Student: This site mixes an exposed aromatic ring and other greasy side chains with charges of both signs. How does an antibody cover the nonpolar part without stranding the polar groups? The target is an HTH luxR-type domain-containing protein from Alphaproteobacteria.

Target sequence: MLTKRETECLTWVASGKTAWEVAQILSISESTVIFHIENAKKKLAAATVTHAVALAVGRRLISIDLGL

Starting antibody Fv: VH: EVQLVESGPSLVKPSQTLSLTCSVTGDSISSGIWNWIRKFPGNKLEFMGYIDEADETDYKPSLKSRISITRDTSKNQYFLQLNSVTAEDTATYYCARTLVAGDYRGGAMDYWGQGTSVTVSS VL: DIQMTQTTSSLSASLGDGITISCRASQDVRNNLNWYQQKPDGTVKLLIYYASNLHSGVPSRFSGSGSGTDYSLTISNLEQEDIATYFCQQDYLQPATFGGGTKLEIK

The predicted pose of the binder on its target:
Amino acid sequence: MLTKRETECLTWVASGKTAWEVAQILSISESTVIFHIENAKKKLAAATVTHAVALAVGRRLISIDLGL
Amino acid sequence: EVQLVESGPSLVKPSQTLSLTCSVTGDSISSGIWNWIRKFPGNKLEFMGYIDEADETDYKPSLKSRISITRDTSKNQYFLQLNSVTAEDTATYYCARTLVAGDYRGGAMDYWGQGTSVTVSS
Amino acid sequence: DIQMTQTTSSLSASLGDGITISCRASQDVRNNLNWYQQKPDGTVKLLIYYASNLHSGVPSRFSGSGSGTDYSLTISNLEQEDIATYFCQQDYLQPATFGGGTKLEIK
């Protein structure tokens, strides 16, 4: 199960943000963003952040607002 | 140099709340990931949980209903609260910092406190 | 939870020897495996992180190896200060879990 912070970080990355940009948005260090993203990748059994995003969206663990 | 020191009572009665403090020097807890671990009699180590610099926590599921990790950045301290303790909570409790090194962002812990022994007994 | 097994609970070796401590996970931990040293006075130090990375300040006579479910810590040229208990730990899946420890004595 993804934590709240893992979900937030992965959602922003899914929206096209870099880890640095996510860090600015959440007012935490980039290192902490990467820590949460790595935990999310592990929980999803994903090799890459892109794979983690695809799995999370497909499993409805995160939502992407495409602004359509 | 980074140092972590645990403090709190050495004896707590069953059903009470165990409260411990980790005092950090040589680094600021306003950044990073800060952990609590305990070692039971018989050398069994158990990871309990962590707090990040935005007060987000992640707890071992079996403890989630009775654990709380908080921090006070003005004192550079973070805290463990464990409610409704029993004799099974008798252990040495450690605080520890999550390692940041190069590209590594896993859960290894590079600096640990010396530990504080807590006995839960009537 | 991922079970971490250190089948050797204690071992005895001579100064100058090399030893290897084994750690097995109940499932693949993808190199998310760390090694800690706890001295008799209770002091805990990180030795190895991510299976094989030597932590800063740790002597080069310590090394980690392995992958998948099977990992090892090797200590060469044993010194008196190496008397300690060694723990492996996985941080692949929550909750992070530790092996039962291997106590090293120098005879």
């Amino acid at each position: 199960m993804l934590t709240k912070r893992e979900t937030e970080c992965l959602t922003w990355v899914a929206s096209g943000k870099t880890a640095w940009e996510v860090a600015q948005i959440l007012s935490i260090s980039e290192s902490t963003v990467i820590f949460h993203i790595e935990n999310a990748k592990k929980k999803l059994a994903a090799a890459t952040v892109t794979h983690a995003v695809a799995l999370a969206v497909g499993r409805r663990l995160i939502s992407i607002d495409l602004g359509l | 140099e980074v140092q972590l020191v645990e403090s709190g009572p050495s004896l707590v009665k069953p059903s009470q709340t165990l409260s411990l403090t980790c005092s950090v020097t040589g680094d600021s807890i306003s950044s990073g990931i800060w952990n609590w671990i305990r070692k039971f009699p018989g050398n069994k180590l158990e990871f309990m949980g962590y707090i990040d610099e935005a007060d987000e926590t992640d707890y071992k599921p079996s403890l989630k209903s009775r654990i709380s990790i908080t921090r006070d950045t003005s004192k550079n301290q973070y805290f463990l609260q464990l409610n409704s303790v029993t004799a099974e909570d008798t252990a040495t409790y450690y605080c520890a910092r999550t390692l940041v090194a190069g590209d590594y962002r896993g859960g290894a812990m590079d600096y640990w406190g010396q530990g504080t022994s807590v006995t839960v007994s009537s | 939870d991922i079970q971490m097994t250190q089948t050797t609970s204690s071992l005895s070796a001579s100064l100058g020897d090399g030893i290897t401590i084994s750690c097995r996970a109940s499932q693949d931990v993808r190199n998310n495996l760390n090694w800690y040293q706890q001295k008799p006075d209770g002091t805990v130090k990180l030795l190895i992180y991510y299976a094989s990375n030597l932590h800063s300040g740790v002597p080069s006579r310590f090394s980690g190896s392995g992958s998948g479910t099977d990992y090892s810590l090797t200590i060469s040229n044993l010194e008196q200060e190496d008397i300690a208990t060694y723990f492996c730990q996985q941080d692949y899946l929550q909750p992070a879990t530790f092996g039962g420890g291997t106590k090293l004595e120098i005879k």

Tutor: Every structure and binding verdict here comes from computation rather than experimental measurement. H: and L: mark the antibody's heavy and light chains, each numbered sequentially, and unprefixed residues belong to the target. At the start, H:Ile33, H:Tyr50 and H:Thr98 rest against Phe35 on a target helix, while the light chain gathers around Lys42. We compare each variant with the baseline, the best design so far.

Student: What happens with H:Gly32Asn in CDR-H1 plus H:Gly106Trp in CDR-H3?

Tutor: That variant is much less likely to bind, by the model. H:Gly32 grazes Thr32, and H:Gly106 grazes Phe35 and Lys42. With both replaced, no reliable complex emerges. Crowding is plausible, but either substitution could be responsible.

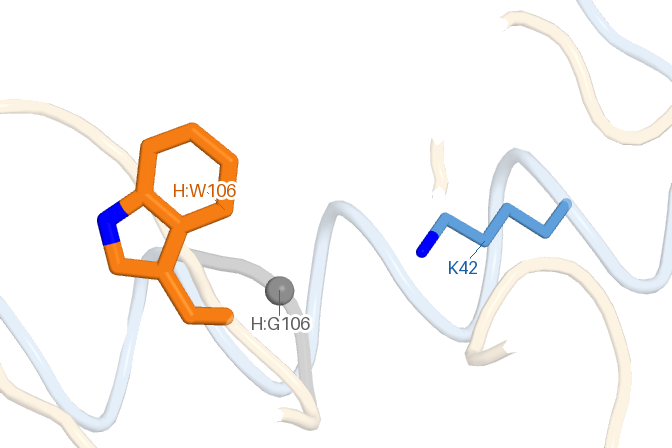
H:Gly106Trp near Lys42, with the old side chain gray, the new one orange and the target blue. These views use one predicted model apiece and draw its polar contacts as dashes; only those that persist from model to model count as bonds in the text.

Student: And H:Ser31Asp in CDR-H1 with L:Ala96Ser in CDR-L3?

Tutor: The pair is predicted to strengthen binding and becomes the baseline. Neither position holds a steady target contact before or after, and H:Asp52 stops packing against Thr32. The contacts don't explain the gain, and neither substitution can claim it alone.

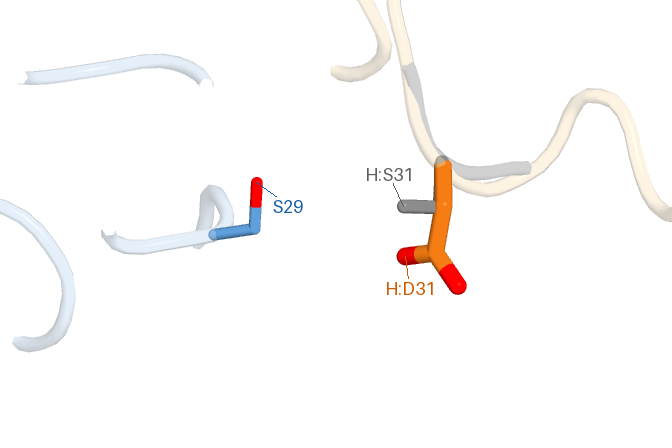
H:Ser31Asp with the target's Ser29.

Student: What about H:Gly107Thr in CDR-H3?

Tutor: On this baseline it is predicted to be harmful. Glycine only brushes Phe35, whereas threonine packs against Phe35 and Glu38 and hydrogen-bonds to Lys42. H:Asp31 also reaches Ile28 and Ser29. However, H:Asp52 loses its salt bridge to Arg5 and hydrogen bond to His36, and H:Glu53 loses its bond to the Ser29 backbone. Those losses may outweigh the gains.

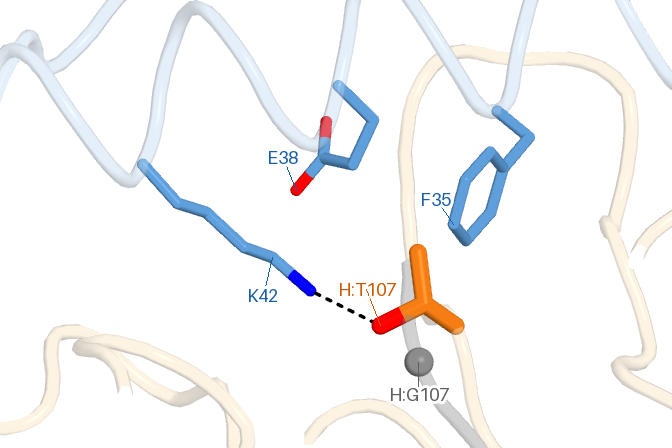
H:Gly107Thr with Phe35, Glu38 and Lys42, the old binder laid onto the new pose.

Student: How does H:Arg105Gln, in the same loop, fare?

Tutor: It is predicted to weaken binding sharply. Arginine hydrogen-bonds to Ser31 and lies along Ser31, Ile34 and Phe35. Glutamine keeps only Ile34, probably because it is too short to span that stretch of helix.

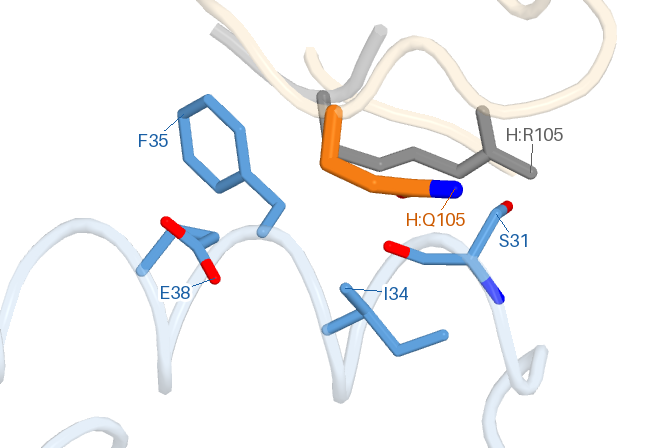
H:Arg105Gln with Ser31, Ile34, Phe35 and Glu38.

Student: And H:Ala101Val, also in CDR-H3?

Tutor: By the model, this variant is less likely to bind. Neither residue touches the target steadily, so the contacts offer no explanation. A branched side chain might alter the loop's shape.

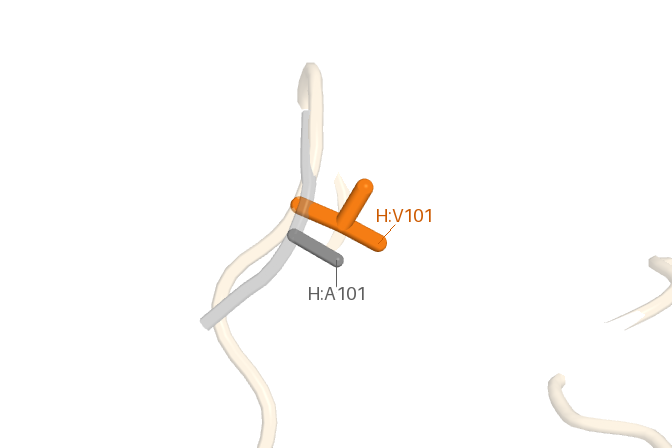
H:Ala101Val, with no target residue close enough to draw.

Student: What does H:Asp52Pro do in CDR-H2?

Tutor: It is predicted to be very harmful. Aspartate pairs with Arg5 and hydrogen-bonds to His36, and with proline the model cannot place the antibody confidently. Proline removes a backbone NH and restricts the chain, which may distort the loop.

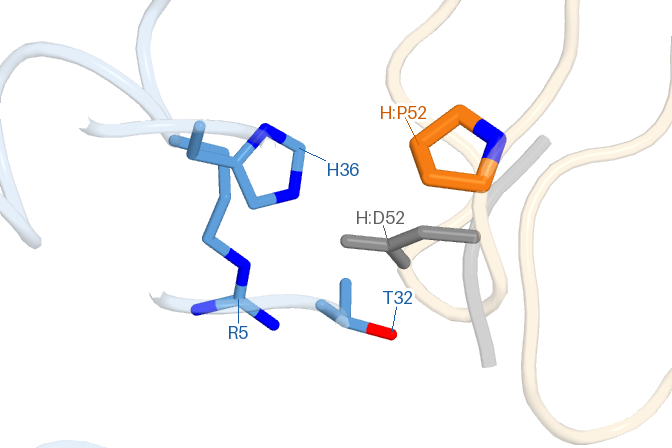
H:Asp52Pro with Arg5, Thr32 and His36.

Student: And the charge reversal H:Glu56Arg in that loop?

Tutor: Binding is predicted to weaken. Glutamate lies against Arg5. The new arginine forms a salt bridge with Glu8 but presses against Lys4 and Arg5, both positive like itself. Repulsion probably costs more than the bridge returns.

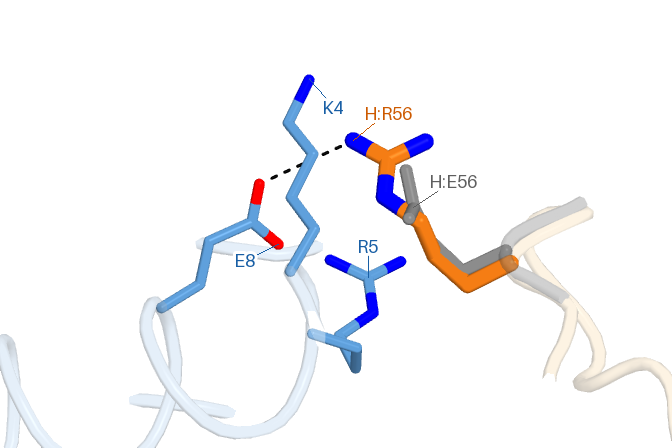
H:Glu56Arg with Lys4, Arg5 and Glu8.

Student: What about H:Tyr50Trp in CDR-H2 with L:Tyr92Gly in CDR-L3?

Tutor: Together they are predicted to be harmful. Tryptophan keeps tyrosine's contact with Phe35 and adds His36, while H:Asp58 gains a salt bridge to Lys43. But glycine gives up most of L:Tyr92's packing on Lys42, and L:Asn32 loses its hydrogen bond to that lysine. Uncovering Lys42 may be the cost, though the two effects can't be separated.

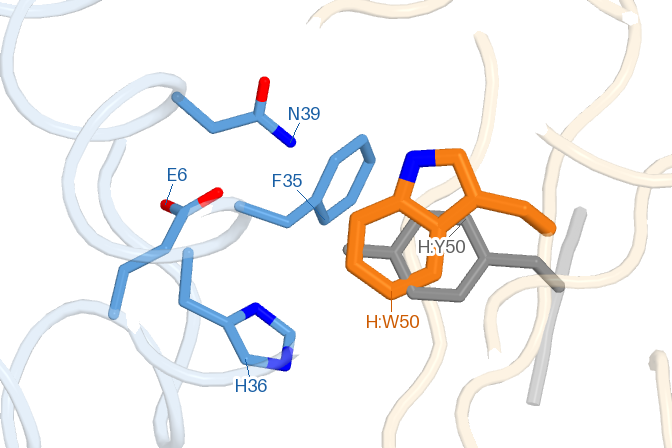
H:Tyr50Trp with Glu6, Phe35, His36 and Asn39.

Student: And H:Thr98Met with H:Gly106Phe, both in CDR-H3?

Tutor: The model makes this variant far less likely to bind. Methionine packs on Phe35, which threonine only skims in the baseline. Phenylalanine finds no steady partner, and neighboring H:Arg105 leaves Ile34. The loop may be displaced, but the blame could fall on either substitution.

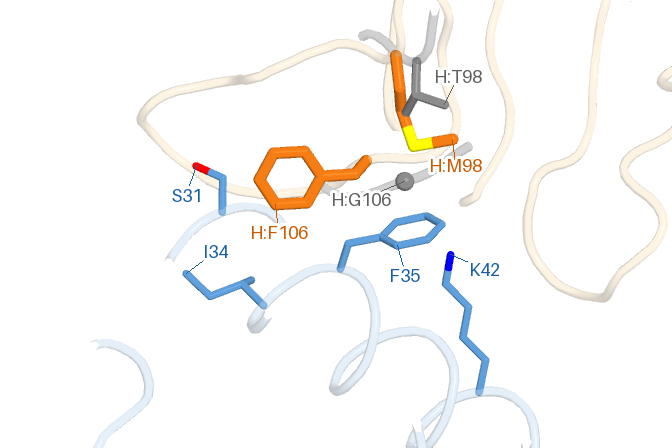
H:Gly106Phe and H:Thr98Met with Ser31, Ile34, Phe35 and Lys42.

Student: What does H:Gly106Glu do alone?

Tutor: It is predicted to weaken binding greatly. Where glycine makes only glancing contact, glutamate forms a salt bridge with Lys42, but it also approaches negative Glu38. H:Arg105 lets go of Ser31 and Ile34. Since the tryptophan and phenylalanine variants also fare badly, I infer that this position needs glycine's small size or flexibility.

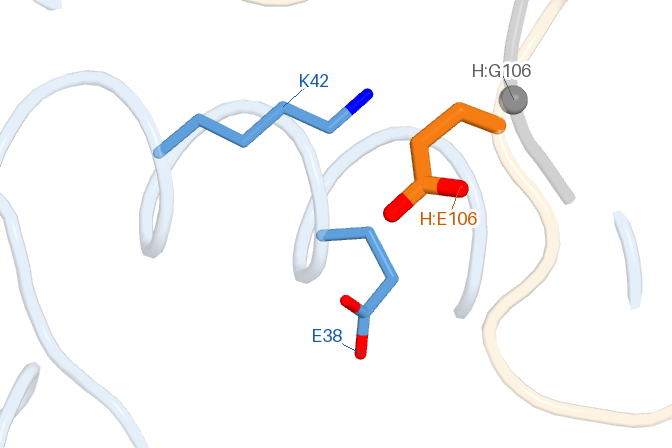
H:Gly106Glu with Glu38 and Lys42.

Student: How about H:Tyr50Asn with H:Arg105Ile?

Tutor: That combination is predicted to be severely harmful. It removes both the ring against Phe35 and the long side chain reaching Ser31, Ile34 and Phe35, and no dependable pose remains. Either loss might be enough.

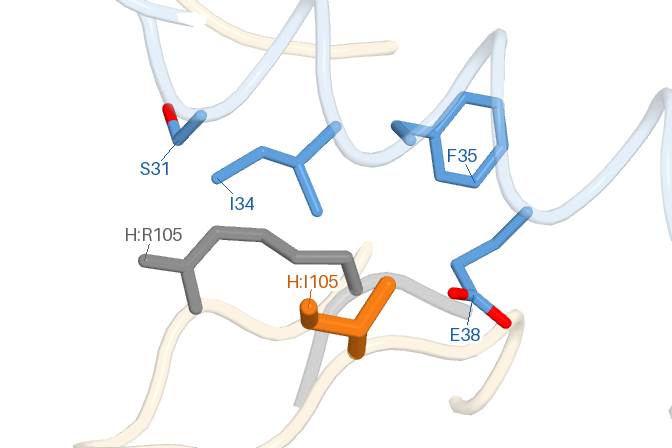
H:Arg105Ile with Ser31, Ile34, Phe35 and Glu38.

Student: And H:Asp52Gln?

Tutor: This one is much less likely to bind, by the model. Aspartate's links to Arg5 and His36 give way to an uncertain placement. Glutamine can hydrogen-bond, so polarity alone seems insufficient here.

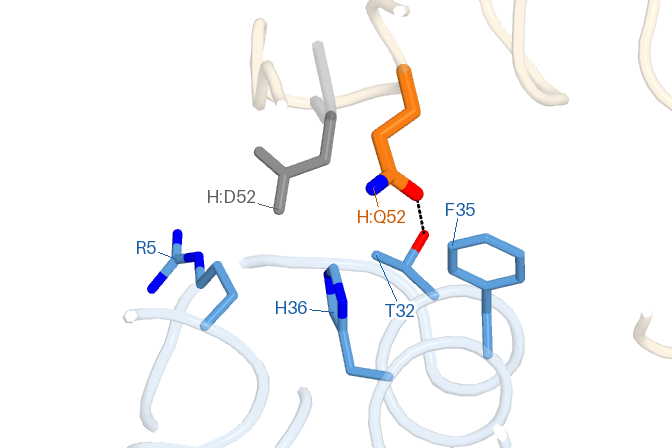
H:Asp52Gln with Arg5, Thr32, Phe35 and His36.

Student: What about H:Gly32Ser with H:Asp52Ser?

Tutor: A large weakening of binding is predicted. One serine adds a side chain beside Thr32, the other removes the charge that pairs with Arg5, and the model settles on no clear complex. Their contributions can't be told apart.

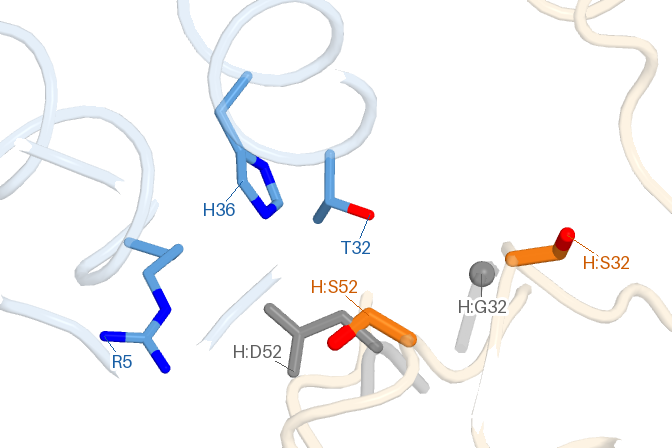
H:Asp52Ser and H:Gly32Ser with Arg5, Thr32 and His36.

Student: And H:Tyr50Asp by itself?

Tutor: It is predicted to be strongly harmful. Tyrosine packs against Phe35, while aspartate yields no trustworthy pose. Together with the asparagine variant, this suggests that a short polar side chain cannot replace the ring. Tryptophan at least preserves the contact.

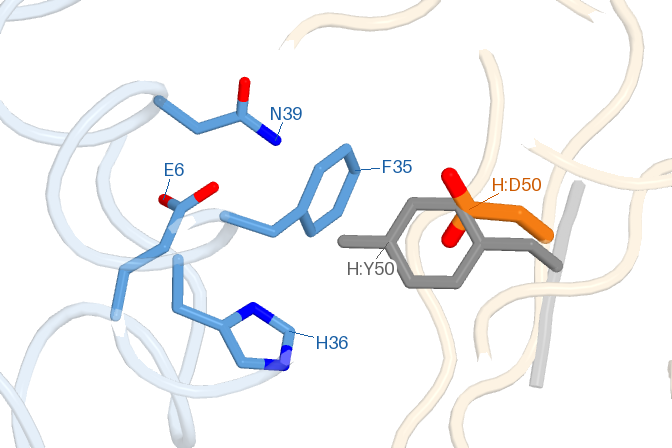
H:Tyr50Asp with Glu6, Phe35, His36 and Asn39.

Student: What happens with H:Asp52Leu?

Tutor: The variant is more likely to bind, by the model, and becomes the baseline. Leucine surrenders the bonds to Arg5 and His36 and only brushes Thr32 and His36. Meanwhile H:Glu56 takes over the Arg5 salt bridge, H:Glu53 packs on Ser29, and H:Asp58 moves away from like-charged Glu6. Perhaps leucine is cheaper to bury than glutamine or serine, without constraining the backbone as proline does.

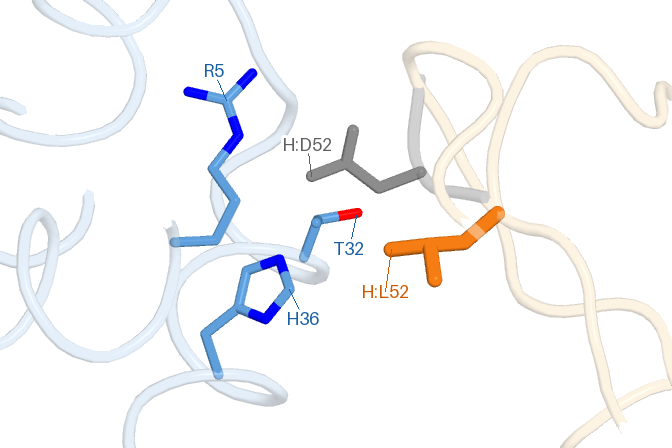
H:Asp52Leu with Arg5, Thr32 and His36.

Student: And H:Arg105Lys, which keeps the charge?

Tutor: Predicted binding weakens. Lysine retains Ile34 and reaches Glu38, but loses the Ser31 hydrogen bond and the Phe35 contact. L:Asp91 also loses its salt bridge to Lys42. Arginine's broad, flat tip seems to offer something that lysine, glutamine and isoleucine lack.

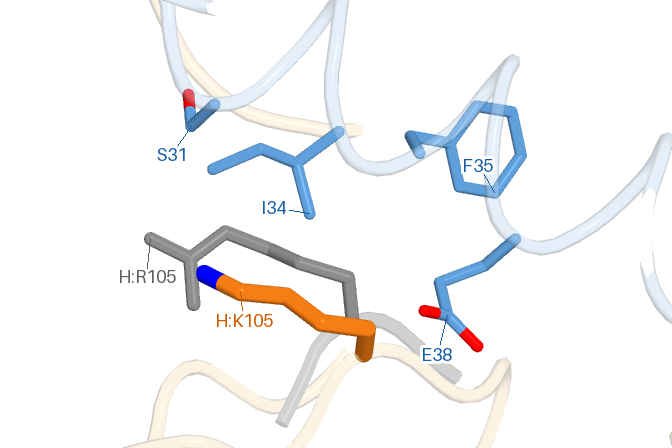
H:Arg105Lys with Ser31, Ile34, Phe35 and Glu38.

Student: What does H:Gly107Thr do on this baseline?

Tutor: Here it is predicted to be helpful, and it is carried forward. Glycine has no steady contact, while threonine again packs on Phe35 and hydrogen-bonds to Lys42. The pose shifts, bringing H:Leu52 onto Phe35, H:Asp31 against Ser29 and the H:Gly32 backbone into a hydrogen bond with Ser31. H:Glu56 leaves Arg5, and H:Arg105 loses its bond to Ser31. The baselines for the two threonine variants differ only at H:52, so leucine probably accommodates a fit that costs aspartate its polar partners.

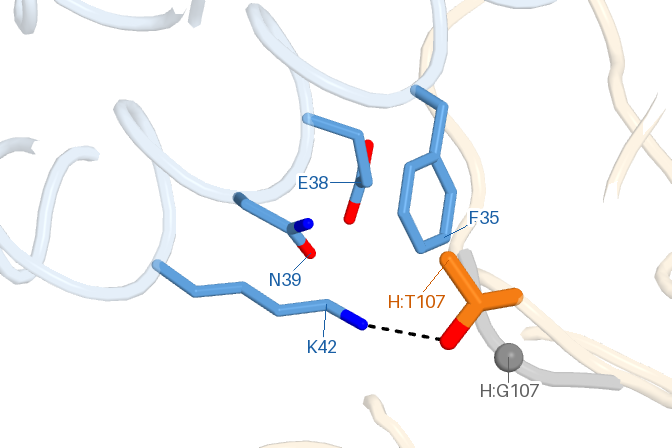
H:Gly107Thr with Phe35, Glu38, Asn39 and Lys42, the old binder laid onto the new pose.

Student: And H:Leu52Met with H:Val100Ile in CDR-H3?

Tutor: The pair is predicted to weaken binding. Methionine keeps Phe35 and adds Thr32, but isoleucine only skims Ser31, where valine packs on both Ser31 and Ile34. The pose moves, restoring H:Glu56's bridge to Arg5 while separating H:Tyr104 from Ile34 and breaking the H:Gly32 bond to Ser31. Poorer coverage of the helix may explain it, though neither substitution is isolated.

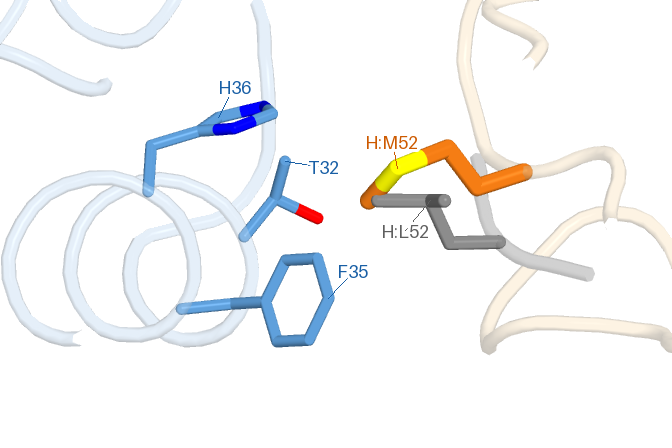
H:Leu52Met with Thr32, Phe35 and His36.

Student: Which design comes out best overall?

Tutor: The one carrying H:Ser31Asp, H:Asp52Leu, H:Gly107Thr and L:Ala96Ser. Its modelled interface is confident, and it is predicted to be far more likely to bind than the starting antibody.

Final sequence: VH: EVQLVESGPSLVKPSQTLSLTCSVTGDSISDGIWNWIRKFPGNKLEFMGYILEADETDYKPSLKSRISITRDTSKNQYFLQLNSVTAEDTATYYCARTLVAGDYRGTAMDYWGQGTSVTVSS VL: DIQMTQTTSSLSASLGDGITISCRASQDVRNNLNWYQQKPDGTVKLLIYYASNLHSGVPSRFSGSGSGTDYSLTISNLEQEDIATYFCQQDYLQPSTFGGGTKLEIK

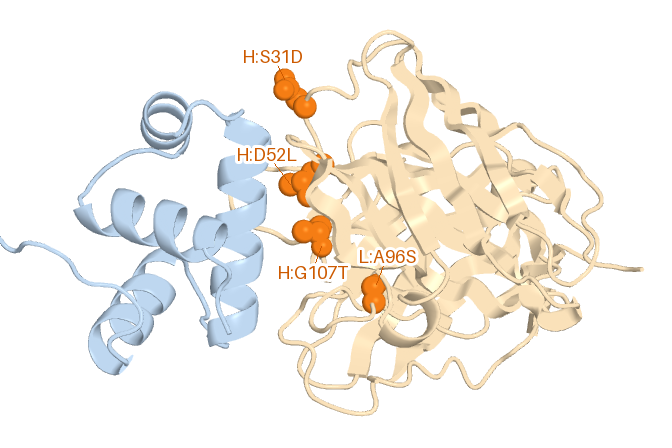
The whole final complex, with the target pale blue, the binder pale orange and side chains that differ from the start as orange spheres.

Student: So what does this target want from a binder?

Tutor: The predictions favor surrounding Phe35 with nonpolar surface from H:Ile33, an aromatic ring at H:50, leucine at H:52 and, alongside that leucine, threonine at H:107. H:Val100 and H:Tyr104 cover Ile34, and the tyrosine extends to Ile37, Glu38 and Val49.

Around that core they favor well-placed hydrogen bonds: H:Glu53 to Ser29 and Thr32, H:Thr107 and the L:Asp91 backbone to Lys42, and L:Arg30 to the Ala45 backbone. L:Tyr92 adds packing against Lys42. Glycine suits H:106 and possibly H:32, whose backbones bond to Glu38 and Ser31 respectively. Arginine is preferred at H:105 in every comparison made, although it has no steady contact in the final pose.

They disfavor large side chains at H:106, short polar ones at H:50, proline or neutral polar ones at H:52, and positive charge at H:56 facing Lys4 and Arg5. They also disfavor adding a salt bridge at the expense of packing along the Phe35 helix.